# Mutating a minibinder against a YdhG-like protein

The target is a YdhG-like domain-containing protein from Chloroflexota: MFPERYIEQYLLQIPPELRDIVLEIRNIVASVAPGATEKQHSRGFSYYHKERGGPVSAGICQIGIFGDHIRLAFIHGAFLDDPEGMLRGKEKAKRYMPIYSYEEAPWEYIRSLIEAHSRFDPYTYFKKNNETA

Our starting design is an 89-residue minibinder: NEEKEKFAEYVKKQAKRKGKENDSAYIALIEILESEELDEKIEPVENVDVLDIFFLMFEIILESNESEETKKAQIETLEDLIVEYEFEN

Co-folded model of the target and the binder:
């Protein structure tokens, strides 16, 4: 299971343990949303449904690389069920899970969050809230 | 509004850094960020953040009289700028 060539070059620039975390999240996204688009940014990757919109309007998740850990981010994470209380962040909508270790990461729970956010339609939510105002 | 002004400055800085000062999508986004229409839409929103600004701008673009190709280009540019802004801030 190898990333595309451009992602391989990028991954060589980060600590090996963070590489495995990035690759596992990428594999989960590919399993949950086989048609997802991956876009590289200066500090990570965005995954989204290109047929529905872009990384904000149709986002699945984002990978941010922060020195000694990965942030798995959900741009509308405040609207996800988080019964284990693992999501962090003080923004109105954006949340993230910090992941320091491949071995310690709760991969089944991570998968469930990615699945849920992949189904989330922020435009429908935005319209409903504006109609009640 | 402080959040809108921060994002507007970011967009202008990115336009200069990337050589996109004459790019039609960047020009359109800056015009929206400086418009009275956006200011009016922000006013009733409590604790506005950059995602609120995104969806208000997204709505303005969708409701505009531009071609579907132009709207798509503006939205793609806006989405990339928001994501980059979020990574940096």
């Amino acid at each position: 299971m190898f990333p595309e060539r451009y992602i391989e070059q990028y991954l060589l620039q980060i600590p090996p343990e963070l590489r495995d975390i990035v690759l596992e999240i990428r594999n989960i996204v590919a399993s949950v949303a086989p048609g997802a688009t991956e876009k590289q940014h200066s500090r990570g990757f965005s995954y989204y449904h290109k047929e529905r919109g872009g990384p904000v309007s149709a986002g699945i998740c984002q990978i941010g690389i922060f020195g000694d850990h990965i942030r798995l981010a959900f741009i509308h994470g405040a609207f996800l069920d988080d019964p284990e209380g693992m999501l962090r962040g003080k923004e109105k909508a954006k949340r993230y899970m910090p992941i320091y270790s491949y071995e310690e990461a709760p991969w089944e729970y991570i998968r469930s969050l990615i699945e849920a956010h992949s189904r989330f339609d922020p435009y429908t939510y935005f319209k409903k809230n504006n109609e009640t105002a | 509004n402080e959040e809108k002004e921060k994002f507007a400055e970011y967009v202008k800085k990115q336009a200069k850094r990337k050589g996109k000062e004459n790019d039609s999508a960047y020009i359109a986004l800056i015009e929206i960020l400086e418009s009275e229409e956006l200011d009016e839409k922000i006013e009733p929103v409590e604790n506005v953040d950059v995602l609120d600004i995104f969806f208000l701008m997204f709505e303005i673009i969708l409701e505009s009289n531009e071609s579907e190709e132009t709207k798509k280009a503006q939205i793609e540019t806006l989405e990339d700028l928001i994501v980059e802004y979020e990574f940096e801030n």

The site combines a strand surface around K39 and Q62, a helix bearing P122, Y125 and F126, and several loops, including G53 to S57 and the charged stretch from E91 to K94. The binder meets it mainly through helices 4 and 5.

All structures and binding effects here are computed; none is measured. We compare each mutant with the reference, the best design so far, which is initially the starting design.

## E59V+E79D

Is the target predicted to be bound less tightly after E59V+E79D? Yes, less tightly. In helix 4, position 59 loses only a glancing contact with target F126. In helix 5, D79 keeps the glutamate's hydrogen bonds to target G54, V56 and S57, while binder F87 loses contact with target I63. The shorter acid may strain the fit, but the contacts offer no clear explanation.

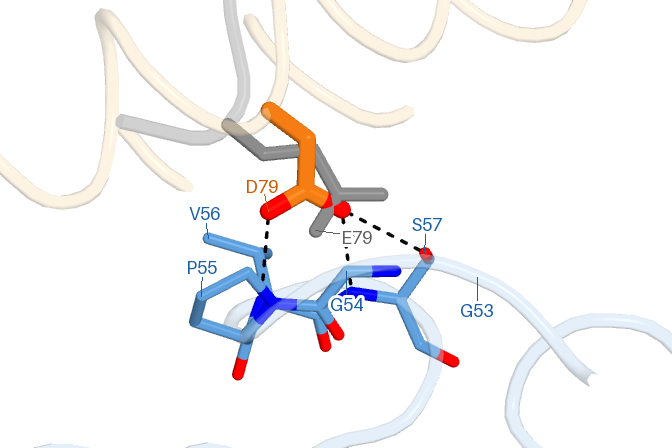
E79D beside target G53 to S57, with the old side chain gray, the new one orange and target residues blue. Each close-up shows one of several predicted models, with close polar atoms joined by dashes; some don't hold up in repeat predictions, and the text doesn't count them.

## D52A+F87L

How does D52A+F87L look for binding? Poor; predicted binding deteriorates. Alanine removes helix 4's salt bridge to target K92. In helix 5, F87 lies against target H41, R43, G44, I63 and G64, whereas leucine reaches only H41. Either loss could be responsible.

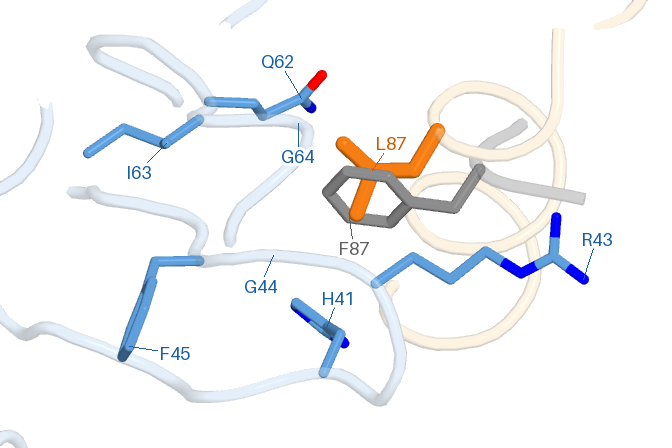
F87L among target H41, R43, G44, I63 and G64.

## F55Y+F58K

Is F55Y+F58K expected to bind worse than the reference? No, it's better, and it becomes the new reference. In helix 4, Y55 still rests against target P122 and F126, adds Y125, and hydrogen-bonds to H76. K58 gives up the phenylalanine's contact with target Y123, while binder L51 and D52 both gain contact with target Y125. A ring with a hydroxyl plausibly suits this aromatic, partly polar patch, though we cannot separate the two mutations.

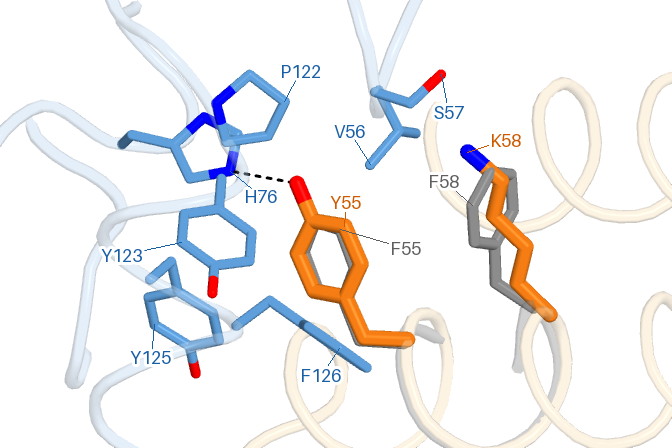
F55Y+F58K with target S57, H76, P122, Y123, Y125 and F126.

## E5D+E86D

A quick check on E5D+E86D: predicted gain, loss or wash? A wash, so the reference stays. Position 5, in helix 1, makes no lasting contact with the target. In helix 5, D86 loses a backbone hydrogen bond to target K94 but keeps the salt bridge, so either acid seems to serve.

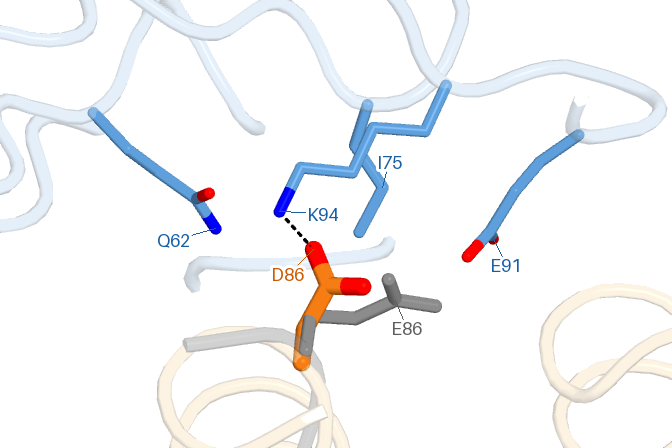
E86D near target E91 and K94.

## D52A+E86Q

Would we regret ordering D52A+E86Q? Probably; modelled binding gets worse. Alanine forfeits the salt bridge to target K92 and hydrogen bonds to target Y125 and N129. Q86 touches target I75 and K94 but, being neutral, forms no salt bridge. Both lysines lose a partner, so this mutant alone cannot tell us which matters.

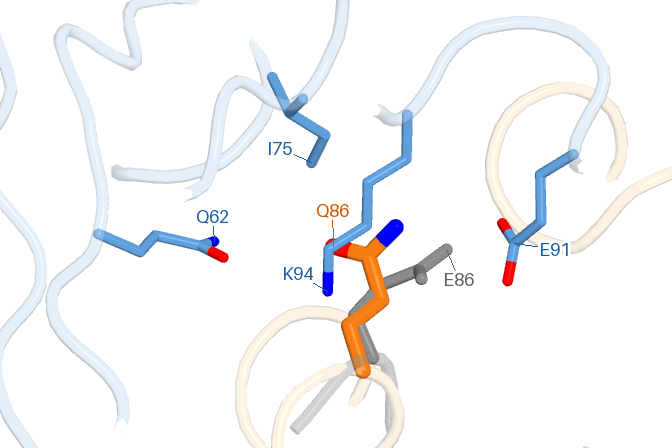
E86Q with target Q62, I75, E91 and K94.

## D49H+F87T

Should we expect a looser hold after D49H+F87T? No, an equally tight one. Loop residue H49 replaces a like-charge approach to target E91 with a hydrogen bond. T87 keeps only target R43 from the ring's broad footprint, and binder E86 lets go of target K94, but binder E84 gains hydrogen bonds to target S42. Gains and losses may cancel.

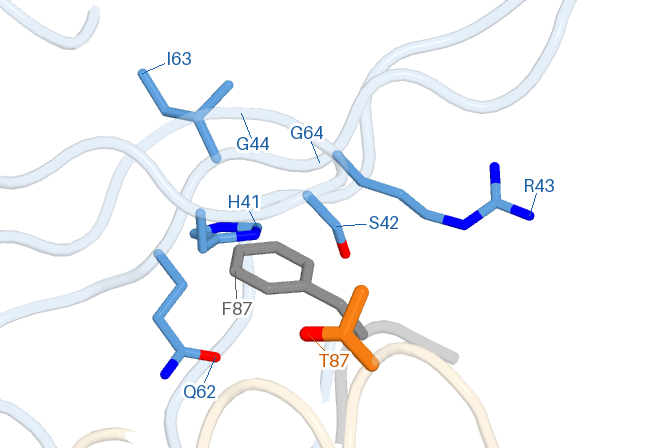
F87T near target H41, S42, R43 and Q62.

## D39E+E86Q

What is the outlook for D39E+E86Q? Unremarkable, with computed binding about the same. Position 39, in helix 3, has no steady partner on the target. Q86 still leans on target K94 without the salt bridge. That bridge therefore looks dispensable, which points to D52A as the likely cost in D52A+E86Q.

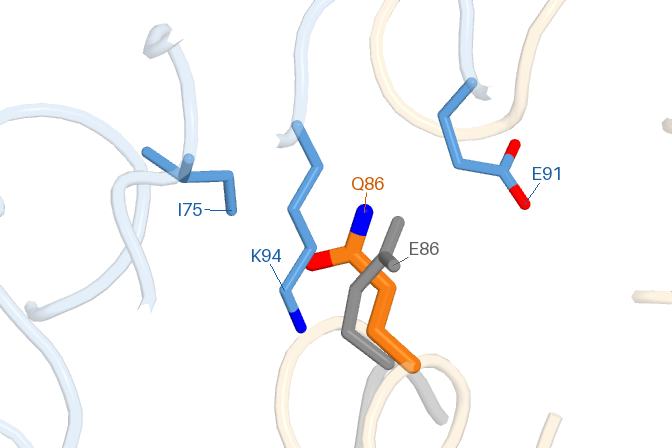
E86Q beside target I75, E91 and K94.

## E46R+D80E

Is E46R+D80E worse than the reference in predicted binding? No, they're comparable. Binder loop position 46 bonds to target K92 through its backbone, which presumably explains why reversing its charge is tolerated. In helix 5, E80 only grazes target K39, where D80 forms a salt bridge, yet no net cost appears.

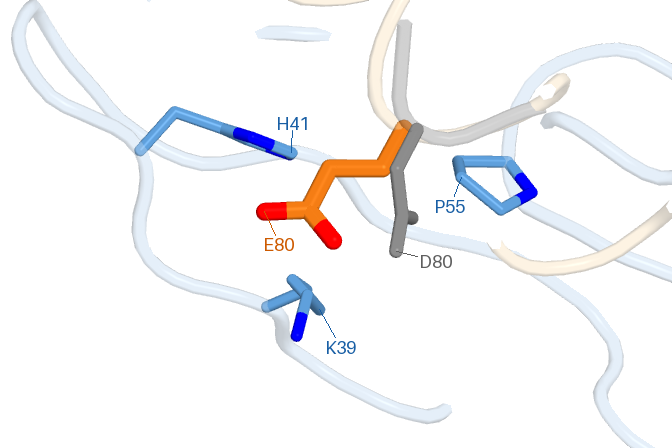
D80E with target K39, H41 and P55.

## D49N+Y55I

Gain, loss or wash for D49N+Y55I? A predicted loss. N49 stays against target K92. I55, however, loses the hydrogen bond to target H76 and the contacts with P122, Y125 and F126, and binder D52 packs less closely too. A short, branched side chain probably cannot span the gap that the ring fills, although D49N may contribute.

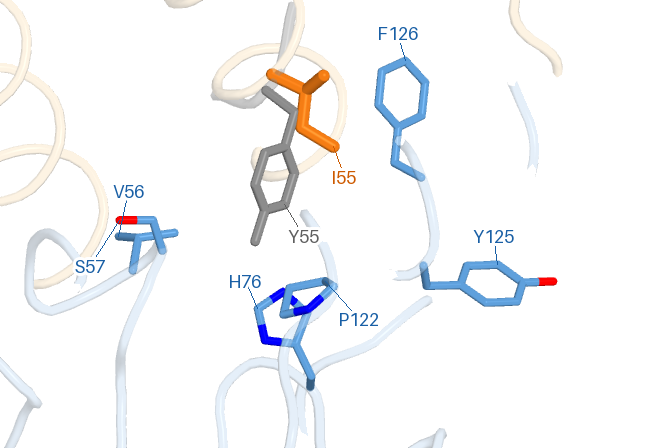
Y55I with target H76, P122, Y125 and F126.

## E86Q+F87L

Is E86Q+F87L an order we would regret? Not really; expected binding is much the same. Q86 retains a backbone hydrogen bond to target K94, and L87 again touches only target H41. Since leucine is tolerated here, D52A becomes the stronger suspect in D52A+F87L as well.

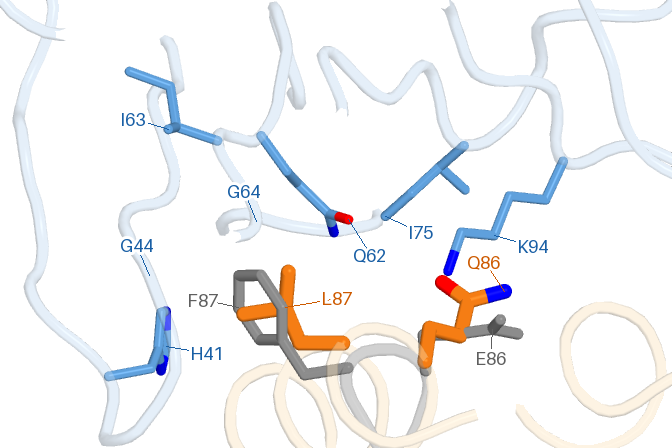
E86Q+F87L among target H41, Q62, I63, G64 and K94.

## V83E+F87T

Will the modelled grip weaken after V83E+F87T? Yes, greatly. V83, in helix 5, nestles against target H41 and P55. Glutamate leaves H41, forming a salt bridge with target K39 and a hydrogen bond with target S46, while T87 hardly reaches target R43. The binder shifts, and its D52 parts from target Y125.

Because F87T is tolerated alongside D49H, we may suspect the charge placed in a snug nonpolar position, or the combination. New polar bonds need not mean a better interface.

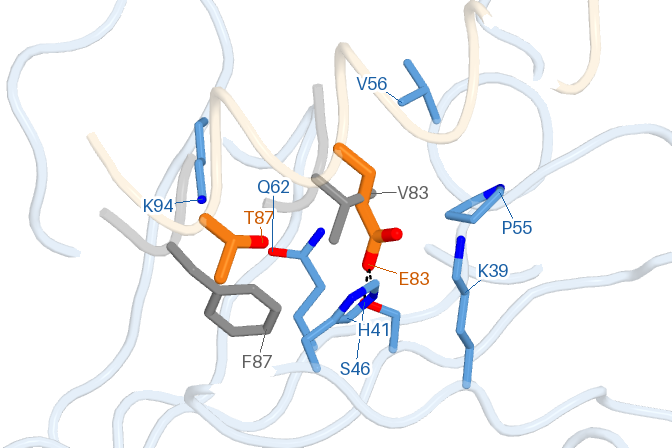
V83E+F87T with target K39, H41, S46 and P55.

## N47Q+E59F

How does N47Q+E59F fare? Predicted binding is essentially unchanged. Either amide at loop position 47 only brushes target K92, and F59 finds no steady partner. A hydrophobic ring presumably offers little without a surface to cover.

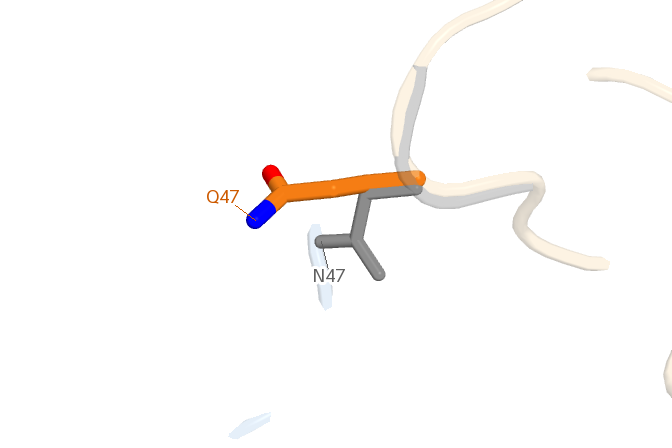
N47Q, with no target residue close enough to draw.

## E59S+E79Y

Does E59S+E79Y bind worse than the reference in the model? Yes, far worse. S59 stays at the fringe. Y79 still lies along target G54, P55 and V56, but the hydrogen bonds to that loop's backbone and to S57 vanish. Helix 4 also trades some contacts with target Y125 for others with Y123. A carboxylate can accept several hydrogen bonds from a loop at once, and tyrosine's failure to do so is the likeliest cause.

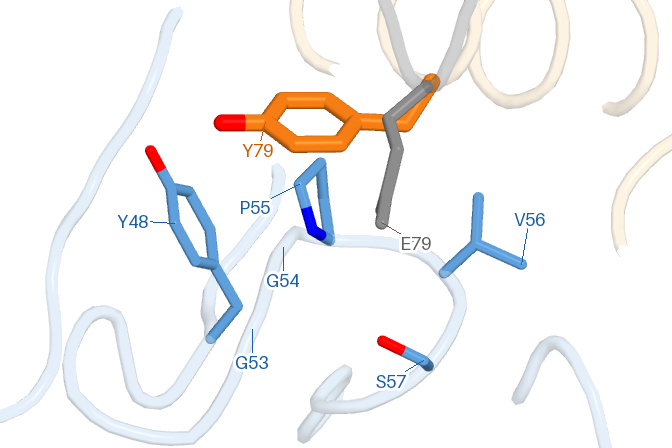
E79Y beside target Y48 and G53 to S57.

## E86D+F87W

Do we compute a gain, a loss or a wash for E86D+F87W? A gain, and this mutant becomes the reference. D86 keeps the salt bridge to target K94. W87 covers most of the phenylalanine's footprint, extends to target F66, R71 and A73, and hydrogen-bonds to target Q62. Binder E84 also engages target S42.

Since E86D makes little difference alongside E5D, tryptophan is the probable source: its indole offers both a larger face and a hydrogen-bond donor.

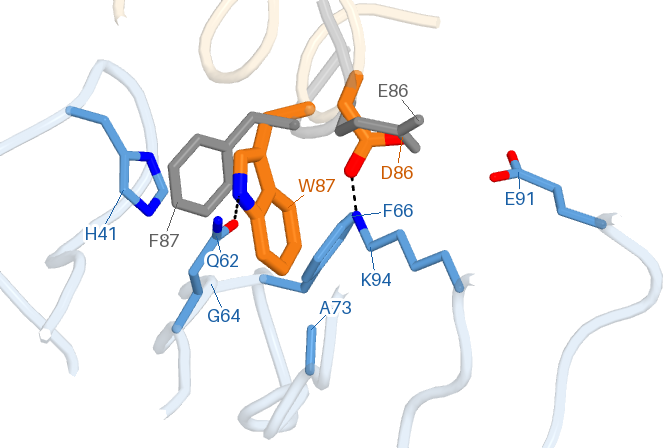
E86D+F87W with target H41, Q62, F66, A73 and K94.

## D49Q+D80F

Would we be sorry to order D49Q+D80F? Probably; predicted binding is far worse. Q49 adds a hydrogen bond to the backbone of target K92, and F80 swaps a salt bridge for packing against target K39 and H41. The binder shifts: its V50 gains contacts, but E46 releases target K92 and Y55 loses target H76 and F126. Losing the bridge is tolerated in E46R+D80E, so the ring's bulk or the new loop contacts may be what displaces the binder.

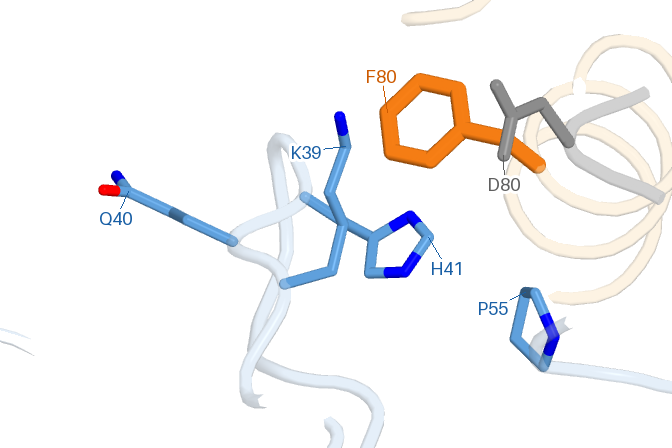
D80F near target K39, Q40, H41 and P55.

## A8K+N47G

Is the target expected to be held less tightly after A8K+N47G? No, about as tightly. Position 8, in helix 1, makes no lasting contact, and position 47 still only skims target K92. Binder D52 gains a hydrogen bond to target N129 without evident benefit.

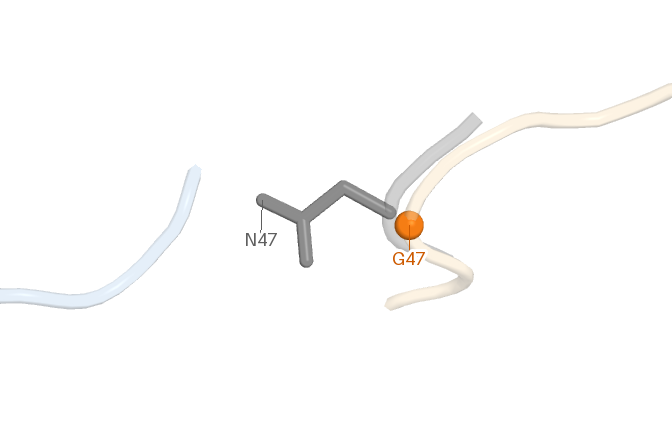
N47G, with no target residue near enough to appear.

## F55Y+F58K+E86D+F87W

The best design carries these four mutations and is predicted to bind far better than the start, with a confidently modelled interface: NEEKEKFAEYVKKQAKRKGKENDSAYIALIEILESEELDEKIEPVENVDVLDIFYLMKEIILESNESEETKKAQIETLEDLIVEYDWEN

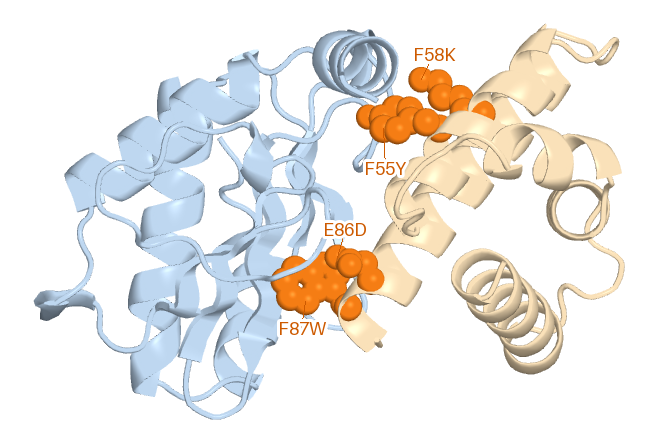
The whole final complex, with the target pale blue, the binder pale orange and the F55Y+F58K+E86D+F87W side chains as orange spheres.

So what does this target want from a binder? On helix 4, the predictions favor aspartate at 52, facing target K92, and an aromatic ring at 55, with tyrosine adding a bond to target H76. On helix 5, they favor glutamate at 79 to hold the target's G54 to S57 loop, a compact nonpolar residue at 83, and tryptophan at 87 across the strand surface, though smaller residues can be tolerated there. Binder F54 and I82 cover target V56, but no mutant tests them.

Binder positions 46, 47 and 86 appear more forgiving. Since mutations come in pairs, individual warnings are inferences, but the predictions argue against stripping the acid from 52 or 79, removing the ring at 55, charging 83, or placing a bulky ring at 80.